A binder for this site had to cover a largely hydrophobic helical surface while also suiting the charged side chains and exposed strand backbone along its edges. The target was an N-terminal Ras-GEF domain-containing protein from Aculeata, and the binder was a 63-residue minibinder. None of these binders was made or tested; all structures and outcomes were computed.

Target sequence: MALVYRDGNLVSGSLEALVQHMVPTEEYYPDRAYLFAFLLSARLFIKPHELLGEVCALCEHQQNLNGEGGKERLQRFVPRLVQLLAEWTETFPYDFRDERVMGHVRSITQKVAAVDAAARQEVSALLQNLLLRLTALERYEEGLARLATEATTEQLSQVRTNALNIRAR

Starting binder: MRIIAFPAGSSDEEFDRAVRNALSILRIYRSSDGDEEAIADFYRQLRQHFPEERIARGLRAVQ

The two are predicted to dock like this:
Amino acid sequence: MALVYRDGNLVSGSLEALVQHMVPTEEYYPDRAYLFAFLLSARLFIKPHELLGEVCALCEHQQNLNGEGGKERLQRFVPRLVQLLAEWTETFPYDFRDERVMGHVRSITQKVAAVDAAARQEVSALLQNLLLRLTALERYEEGLARLATEATTEQLSQVRTNALNIRAR
Amino acid sequence: MRIIAFPAGSSDEEFDRAVRNALSILRIYRSSDGDEEAIADFYRQLRQHFPEERIARGLRAVQ
């Protein structure tokens, strides 16, 4: 079922159509507001690794439909594909902790890196940024764990104080 | 657990459009026999990314 809009607002569509609408082509790149909204909401329907697998498959079909000129088409497509992956890694780095997600990332980036030296540089920059985001996420979560531990310690200290007061009475 | 926000430097229109898109997609999920607990969790996540005022404005716009 195709996406249907009423007064500029999305009112209906299939999951397949929602996924297709986030997939760039040589002439199309999804609106940022749509991309963020769908990346946030898509997990209601499917897991992140399933979504990325489908996105990669759709990109590959669009670039390989006729066989000839496919390398030139992929070469022109590389910036949009890299941009999509970069925006996903910047907004939802948590998704890339899943090895099944990273399997798709490795598969598509190997194909892109084989196109030419410029594509290889774009892939290298993307992967470096992904690692930075995952490292930052890890440090943030370690900070939260320390705060939770400190709160628990304060609660235990309060319980011991109350117990001592009860005995004195 | 999310450490992200809608991209910095975005206009008010871009923020409002993102909220409308998210709510529209949520309605599609609900109309396909979506799980109400998952919908409630989605609203909690949405509040992590957008102020309540923008969510309320988006709800009025898509209803």
């Amino acid at each position: 079922m195709a996406l249907v809009y009423r007064d500029g607002n999305l009112v209906s569509g299939s999951l397949e159509a929602l996924v297709q609408h986030m997939v760039p082509t040589e002439e199309y790149y999804p609106d940022r507001a749509y991309l963020f909204a769908f990346l946030l909401s898509a997990r209601l329907f499917i897991k992140p690794h399933e979504l990325l697998g489908e996105v990669c498959a759709l990109c590959e079909h669009q670039q390989n439909l006729n066989g000839e000129g496919g390398k030139e088409r992929l070469q022109r497509f590389v910036p949009r594909l890299v941009q999509l992956l970069a925006e996903w890694t910047e907004t939802f780095p948590y998704d890339f902790r899943d090895e099944r997600v990273m399997g798709h990332v490795r598969s598509i980036t190997q194909k892109v890196a084989a196109v030419d030296a410029a594509a290889r540089q774009e892939v290298s920059a993307l992967l470096q940024n992904l690692l930075l985001r995952l490292t930052a996420l890890e440090r943030y979560e370690e900070g939260l764990a320390r705060l939770a531990t400190e709160a628990t310690t304060e609660q235990l200290s309060q319980v011991r104080t109350n117990a001592l007061n009860i005995r004195a009475r | 657990m999310r450490i992200i926000a809608f991209p910095a430097g975005s206009s008010d229109e871009e923020f409002d459009r993102a909220v409308r898109n998210a709510l529209s997609i949520l309605r599609i999920y609900r109309s396909s026999d979506g799980d109400e607990e998952a919908i409630a969790d989605f609203y909690r996540q949405l509040r992590q990314h957008f102020p309540e005022e923008r969510i309320a404005r988006g709800l009025r716009a898509v209803q």

The first design replaced I with F at position 4, a binder loop residue that lay against target F36, T91 and F92. The predicted effect on binding was strongly detrimental. The new ring met target P93, Y94 and L137 instead, suggesting that it did not fit the original spot. The starting binder remained the incumbent.

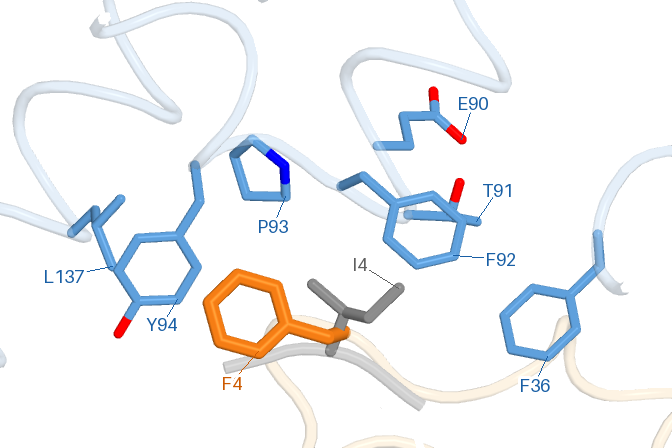
I to F at position 4, with the old side chain gray, the new one orange, and target residues, including F36, F92 and Y94, blue. Here and below, any dashes link polar atoms that lie close in one sampled model; the text goes by what most predictions agree on, which may be fewer bonds.

The same isoleucine, resting on target F36, T91 and F92, was next given a polar replacement, I to Q at position 4. This made predicted binding stronger, and the design became the incumbent. The glutamine only grazed target T91 and R169, but binder Q45 and L46 settled onto target L40, and Q45 hydrogen-bonded to target Y94. The benefit may therefore have come from better seating of the binder's second helix.

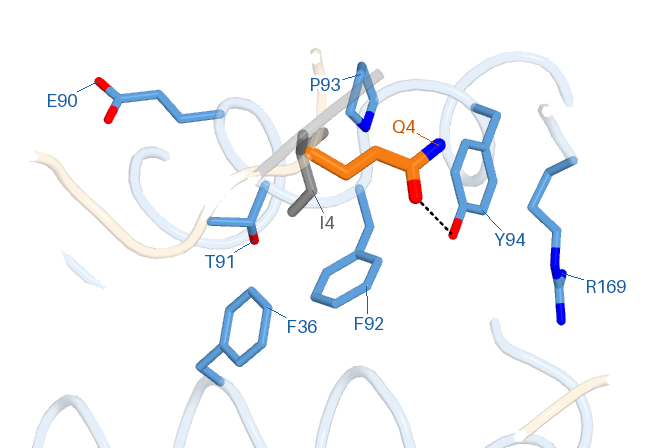
I to Q at position 4, with target T91, F92, Y94 and R169.

M to T at position 1 was paired with F to I at position 6. The methionine had touched target Y140, and the phenylalanine target R32, A33 and F36. Modelling placed the pair far below the incumbent. No reliable bound arrangement emerged, so the contacts could not explain the loss or assign it to either replacement.

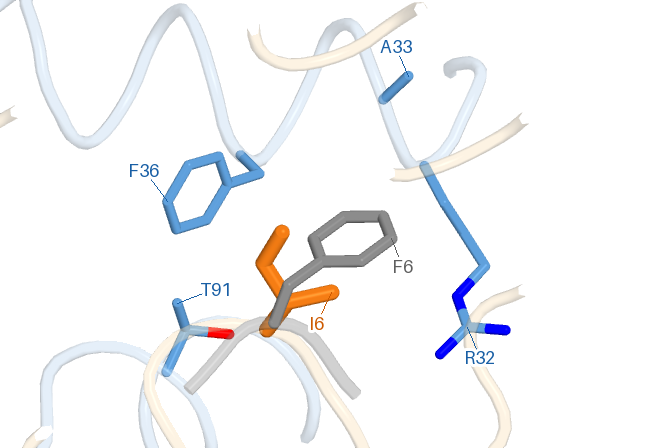
F to I at position 6, with target R32, A33 and F36.

A to L at position 18 enlarged a first-helix residue that sat against target A33. With it, the binder was predicted to grip the target far worse. The leucine found no lasting partner and the binder shifted, breaking the salt bridge from its R17 to target D31 and the hydrogen bond from its R20 to target N9. The helices probably approached too closely here to admit a leucine.

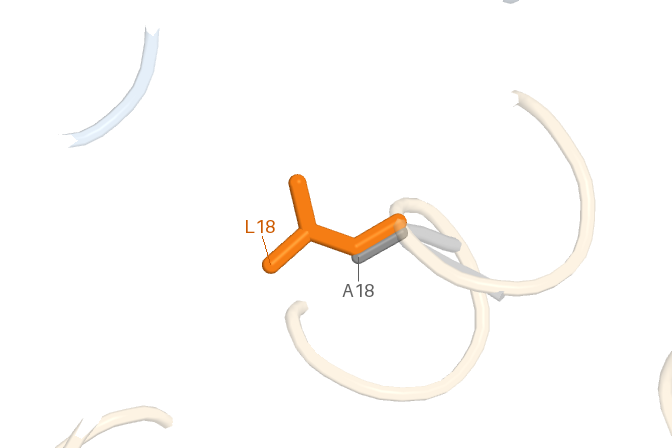
A to L at position 18, with the old binder overlaid on the new pose.

The next design combined F to Y at position 6, where the ring lay on target R32, A33 and F36, with R to F at position 20, where the arginine hydrogen-bonded to target N9. Together they gave a severely compromised predicted affinity. The tyrosine made no stable contact, the new phenylalanine lay on target N9 and V11, and the first helix lost packing against target L10 and L18. Either a poorly accommodated hydroxyl or the missing hydrogen bond could have contributed.

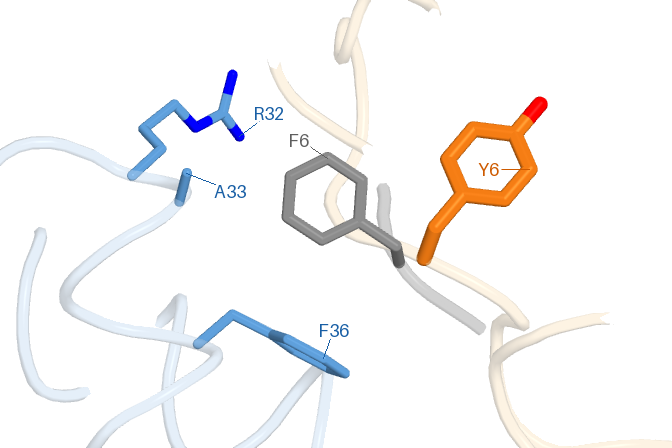
F to Y at position 6, with target R32, A33 and F36.

I to V at position 25 trimmed a first-helix side chain nestled among target L18, F38, S41 and F45. The computed verdict was that this strongly destabilized binding. Valine kept target S41 and F45 but no longer reached L18 or F38. Removing a single carbon apparently left this hydrophobic pocket underfilled.

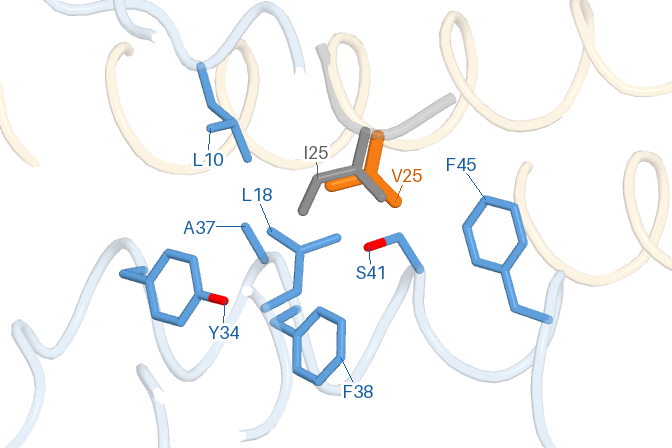
I to V at position 25, with target L18, F38, S41 and F45.

S to Y at position 24 replaced a first-helix serine that touched target L10 and hydrogen-bonded to its backbone. The effect on modelled binding was highly unfavorable. Tyrosine spread across target N9, L10 and V11, but the hydrogen bond was gone, as was the one from the backbone of binder A61 to target N9. The wider packing seemingly could not repay the lost polar contacts along the strand.

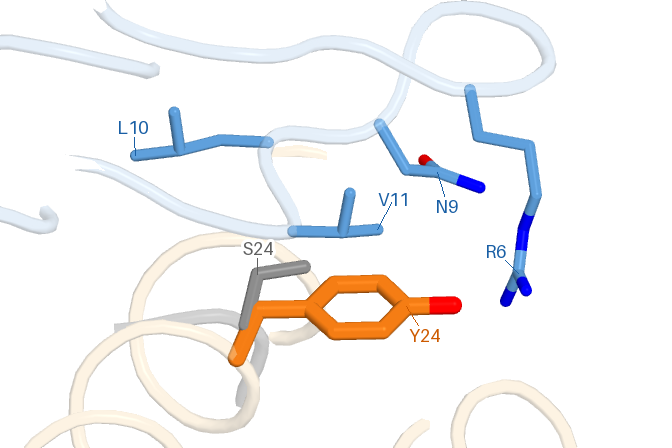
S to Y at position 24, with target N9, L10 and V11.

In the second helix, A to R at position 38 came with Q to K at position 45. The alanine had just brushed target L44, while the glutamine touched target L40 and hydrogen-bonded to Y94. The pair made predicted binding much weaker. The arginine packed against target L44 and bonded to its backbone, but the lysine lay against target Y94 and R43. Repulsion between lysine and R43 was a plausible cause, although neither replacement was tried alone.

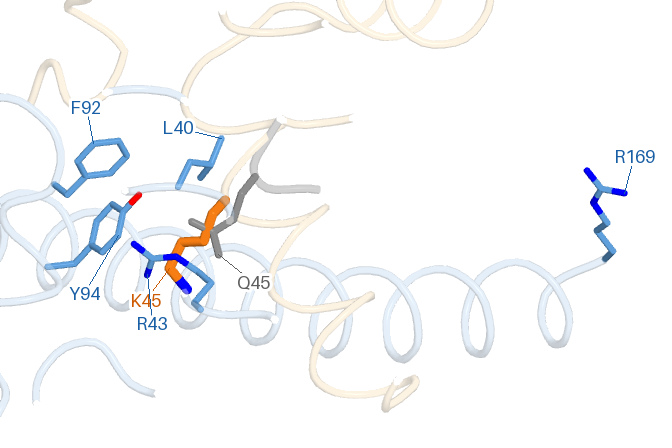
Q to K at position 45, with target L40, R43 and Y94.

A to I at position 22 and S to N at position 24 changed an alanine resting on target A37 and the serine bonded to the target L10 backbone. The prediction put this design about level with the incumbent, which was kept. The binder shifted, isoleucine reached target A37 and L40, and asparagine touched L10 without the hydrogen bond. Added hydrophobic contact may have offset the polar loss.

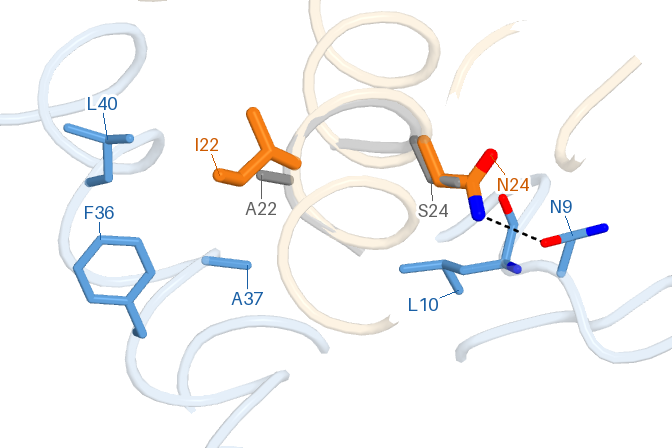
A to I at position 22 and S to N at position 24, with target L10, A37 and L40.

P to L at position 7, a loop residue lying on target R32, was combined with R to Q at position 20, the hydrogen-bond partner of target N9. This binder was expected to hold the target much less well. Leucine only skimmed target F36, glutamine had no consistent contact, and the binder moved, drawing its I25 away from target L18. Losing either proline's rigidity or arginine's reach might have loosened the fit.

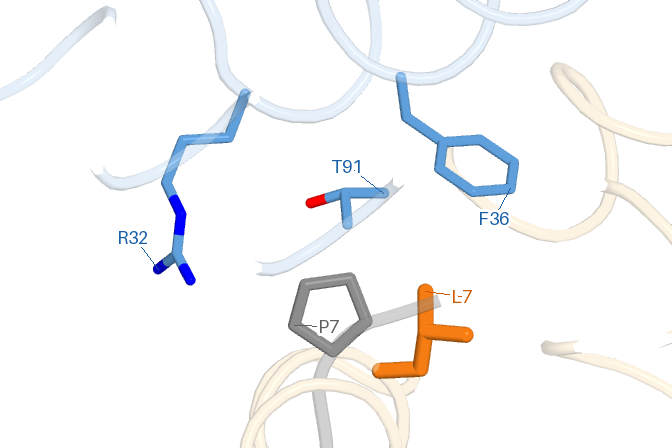
P to L at position 7, with target R32, F36 and T91.

Q to E at position 45 put a negative charge on the side chain that touched target L40 and hydrogen-bonded to Y94. Predicted affinity was roughly conserved, and the incumbent stayed. Glutamate kept both interactions, though binder L46 left target L40. Its similar shape and ability to accept a hydrogen bond probably sufficed, and the charge brought no evident gain despite the nearby target R43.

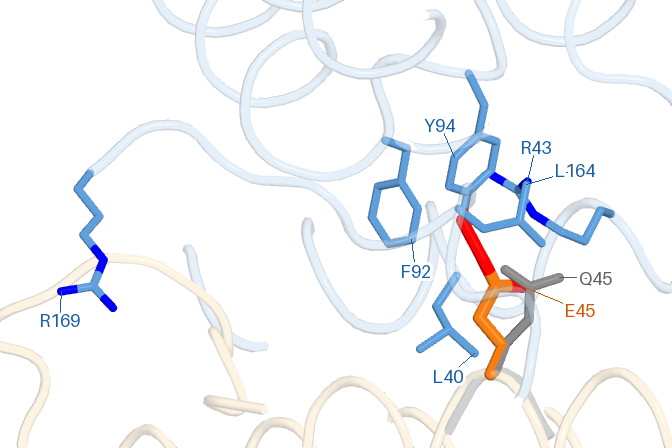
Q to E at position 45, with target L40, R43 and Y94.

N to Y at position 21 enlarged a first-helix residue in light contact with target D31, A33, Y34 and A37. The computed verdict was essentially neutral for binding, and the replacement was not kept. Tyrosine settled on target A33 and Y34, while binder L46 again lost target L40. There appeared to be room for a ring here, but little net reward.

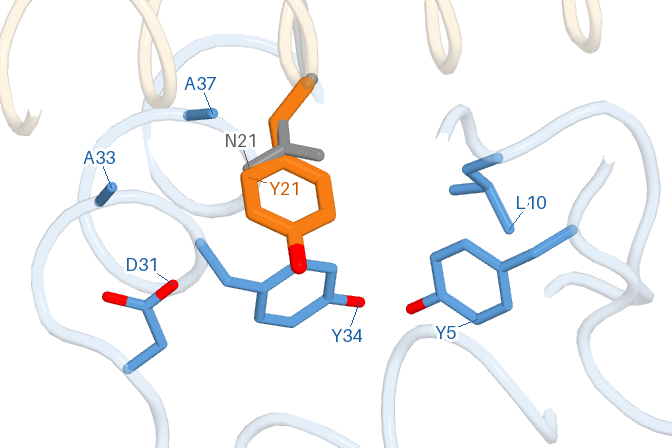
N to Y at position 21, with target D31, A33, Y34 and A37.

D to E at position 41 lengthened a second-helix residue that had no persistent contact with the target. The predicted effect on binding was detrimental. Glutamate found no partner either, so the contacts did not explain this result.

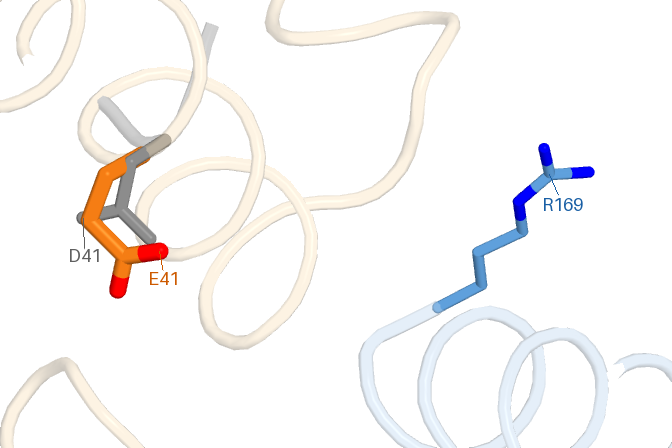
D to E at position 41, with target R169.

Q to A at position 4 was joined by R to W at position 20. The glutamine had grazed target T91 and R169, and the arginine had hydrogen-bonded to target N9. These replacements made modelled binding far weaker. Alanine packed against target T91 and F92 and formed a backbone hydrogen bond with T91, and binder S10 and E14 gained polar contacts with target R32. Tryptophan, however, touched target N9 without bonding to it. Every design lacking binder R20 fared badly, which suggested that its hydrogen bond mattered, but each also carried a second replacement.

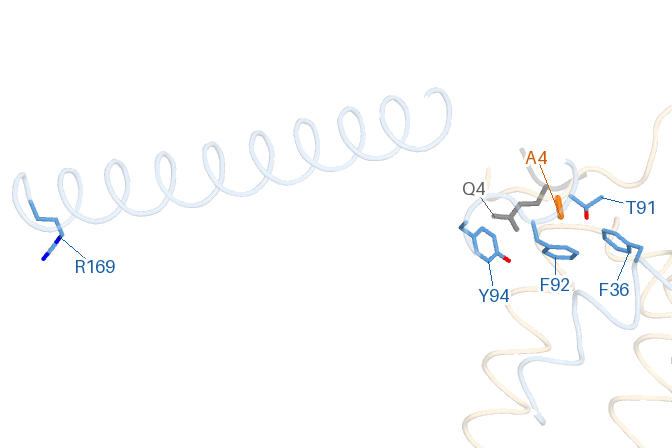
Q to A at position 4, with target T91, F92 and R169.

F to P at position 6 removed the loop ring lying on target R32, A33 and F36, while E to Y at position 14 changed a first-helix residue that scarcely reached target R32 and A33. Modelling placed this design above the incumbent, and both replacements were carried forward with binder Q4. Proline had no lasting target contact, but tyrosine packed against target R32 and A33. A ring mounted on the helix seemed to have taken over part of the loop ring's job.

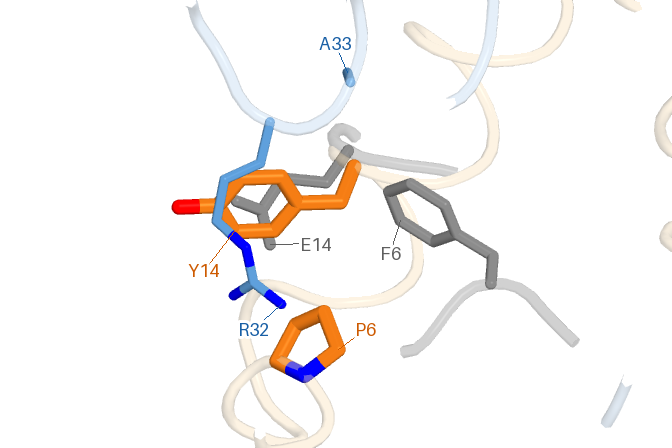
F to P at position 6 and E to Y at position 14, with target R32 and A33 and the old binder overlaid on the new pose.

Y to E at position 14 then took that ring off target R32 and A33, leaving binder P6 in place. The binder was predicted to grip far worse than the new incumbent. Glutamate again made only glancing contact with those residues. This isolated the tyrosine's value when position 6 was proline, probably because a flat ring covers alanine and the hydrocarbon stretch of arginine better than a carboxylate does.

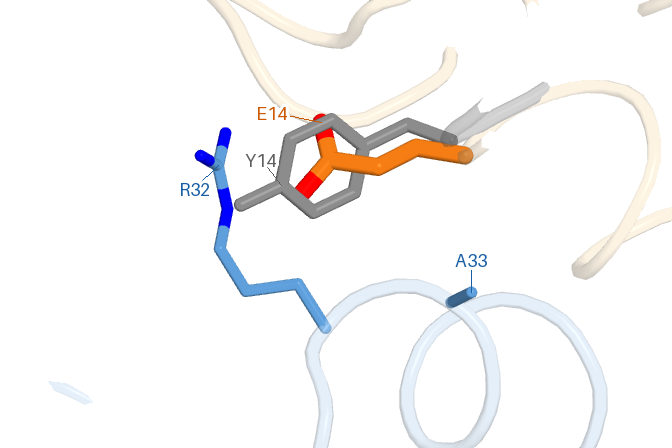
Y to E at position 14, with target R32 and A33.

S to L at position 24 and F to Y at position 42 altered the serine bonded to the target L10 backbone and a second-helix ring lying on target L40, S41 and L44. Introduced together, they greatly compromised predicted affinity. Tyrosine kept the ring's contacts and added a hydrogen bond to target S41. Leucine touched target N9 and L10 but could not make serine's bond, and binder A61 lost its bond to target N9. The resemblance to tyrosine at position 24 pointed to a bulky side chain at the strand, without clearing the replacement at 42.

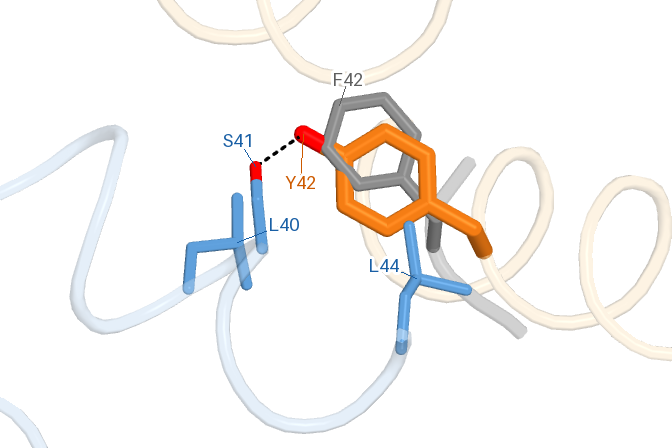
F to Y at position 42, with target L40, S41 and L44.

The best design overall carried I to Q at position 4, F to P at position 6 and E to Y at position 14. It was predicted to bind far better than the starting binder, and its interface was modelled with confidence.

Final binder: MRIQAPPAGSSDEYFDRAVRNALSILRIYRSSDGDEEAIADFYRQLRQHFPEERIARGLRAVQ

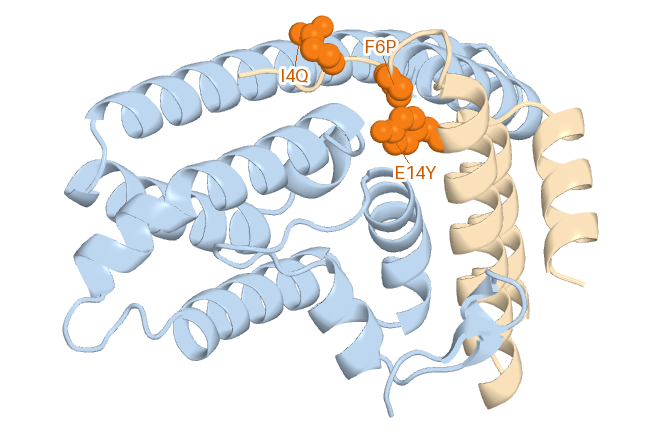
The final complex, with the target pale blue, the binder pale orange, and the side chains changed at positions 4, 6 and 14 as orange spheres.

The predictions favored a hydrophobic core with closely fitted polar edges. Binder I25 needed its full length to reach target L18 and F38. Around it, binder L26, Y29 and F42 covered target L44, binder I28 lay along the target strand, and binder H49 and F50 covered target F36, though none of these was varied alone. At the edges, the models favored a small hydrogen-bonding side chain at binder position 24 for the target L10 backbone, and retained the salt bridge from binder R17 to target D31. Over target R32 and A33 they favored an aromatic ring, best supplied by binder Y14 alongside P6, with a small alanine at binder position 18. Glutamine was preferred to isoleucine or phenylalanine at binder position 4, while tyrosine at 21 and glutamate at 45 were tolerated.

The predictions argued against bulk at binder position 18, large hydrophobic or aromatic residues at 24, a shorter side chain at 25 and, for no visible reason, glutamate at 41. With less certainty, because the replacements came in pairs, they also argued against giving up binder R20 or placing a positive charge at position 45 beside target R43.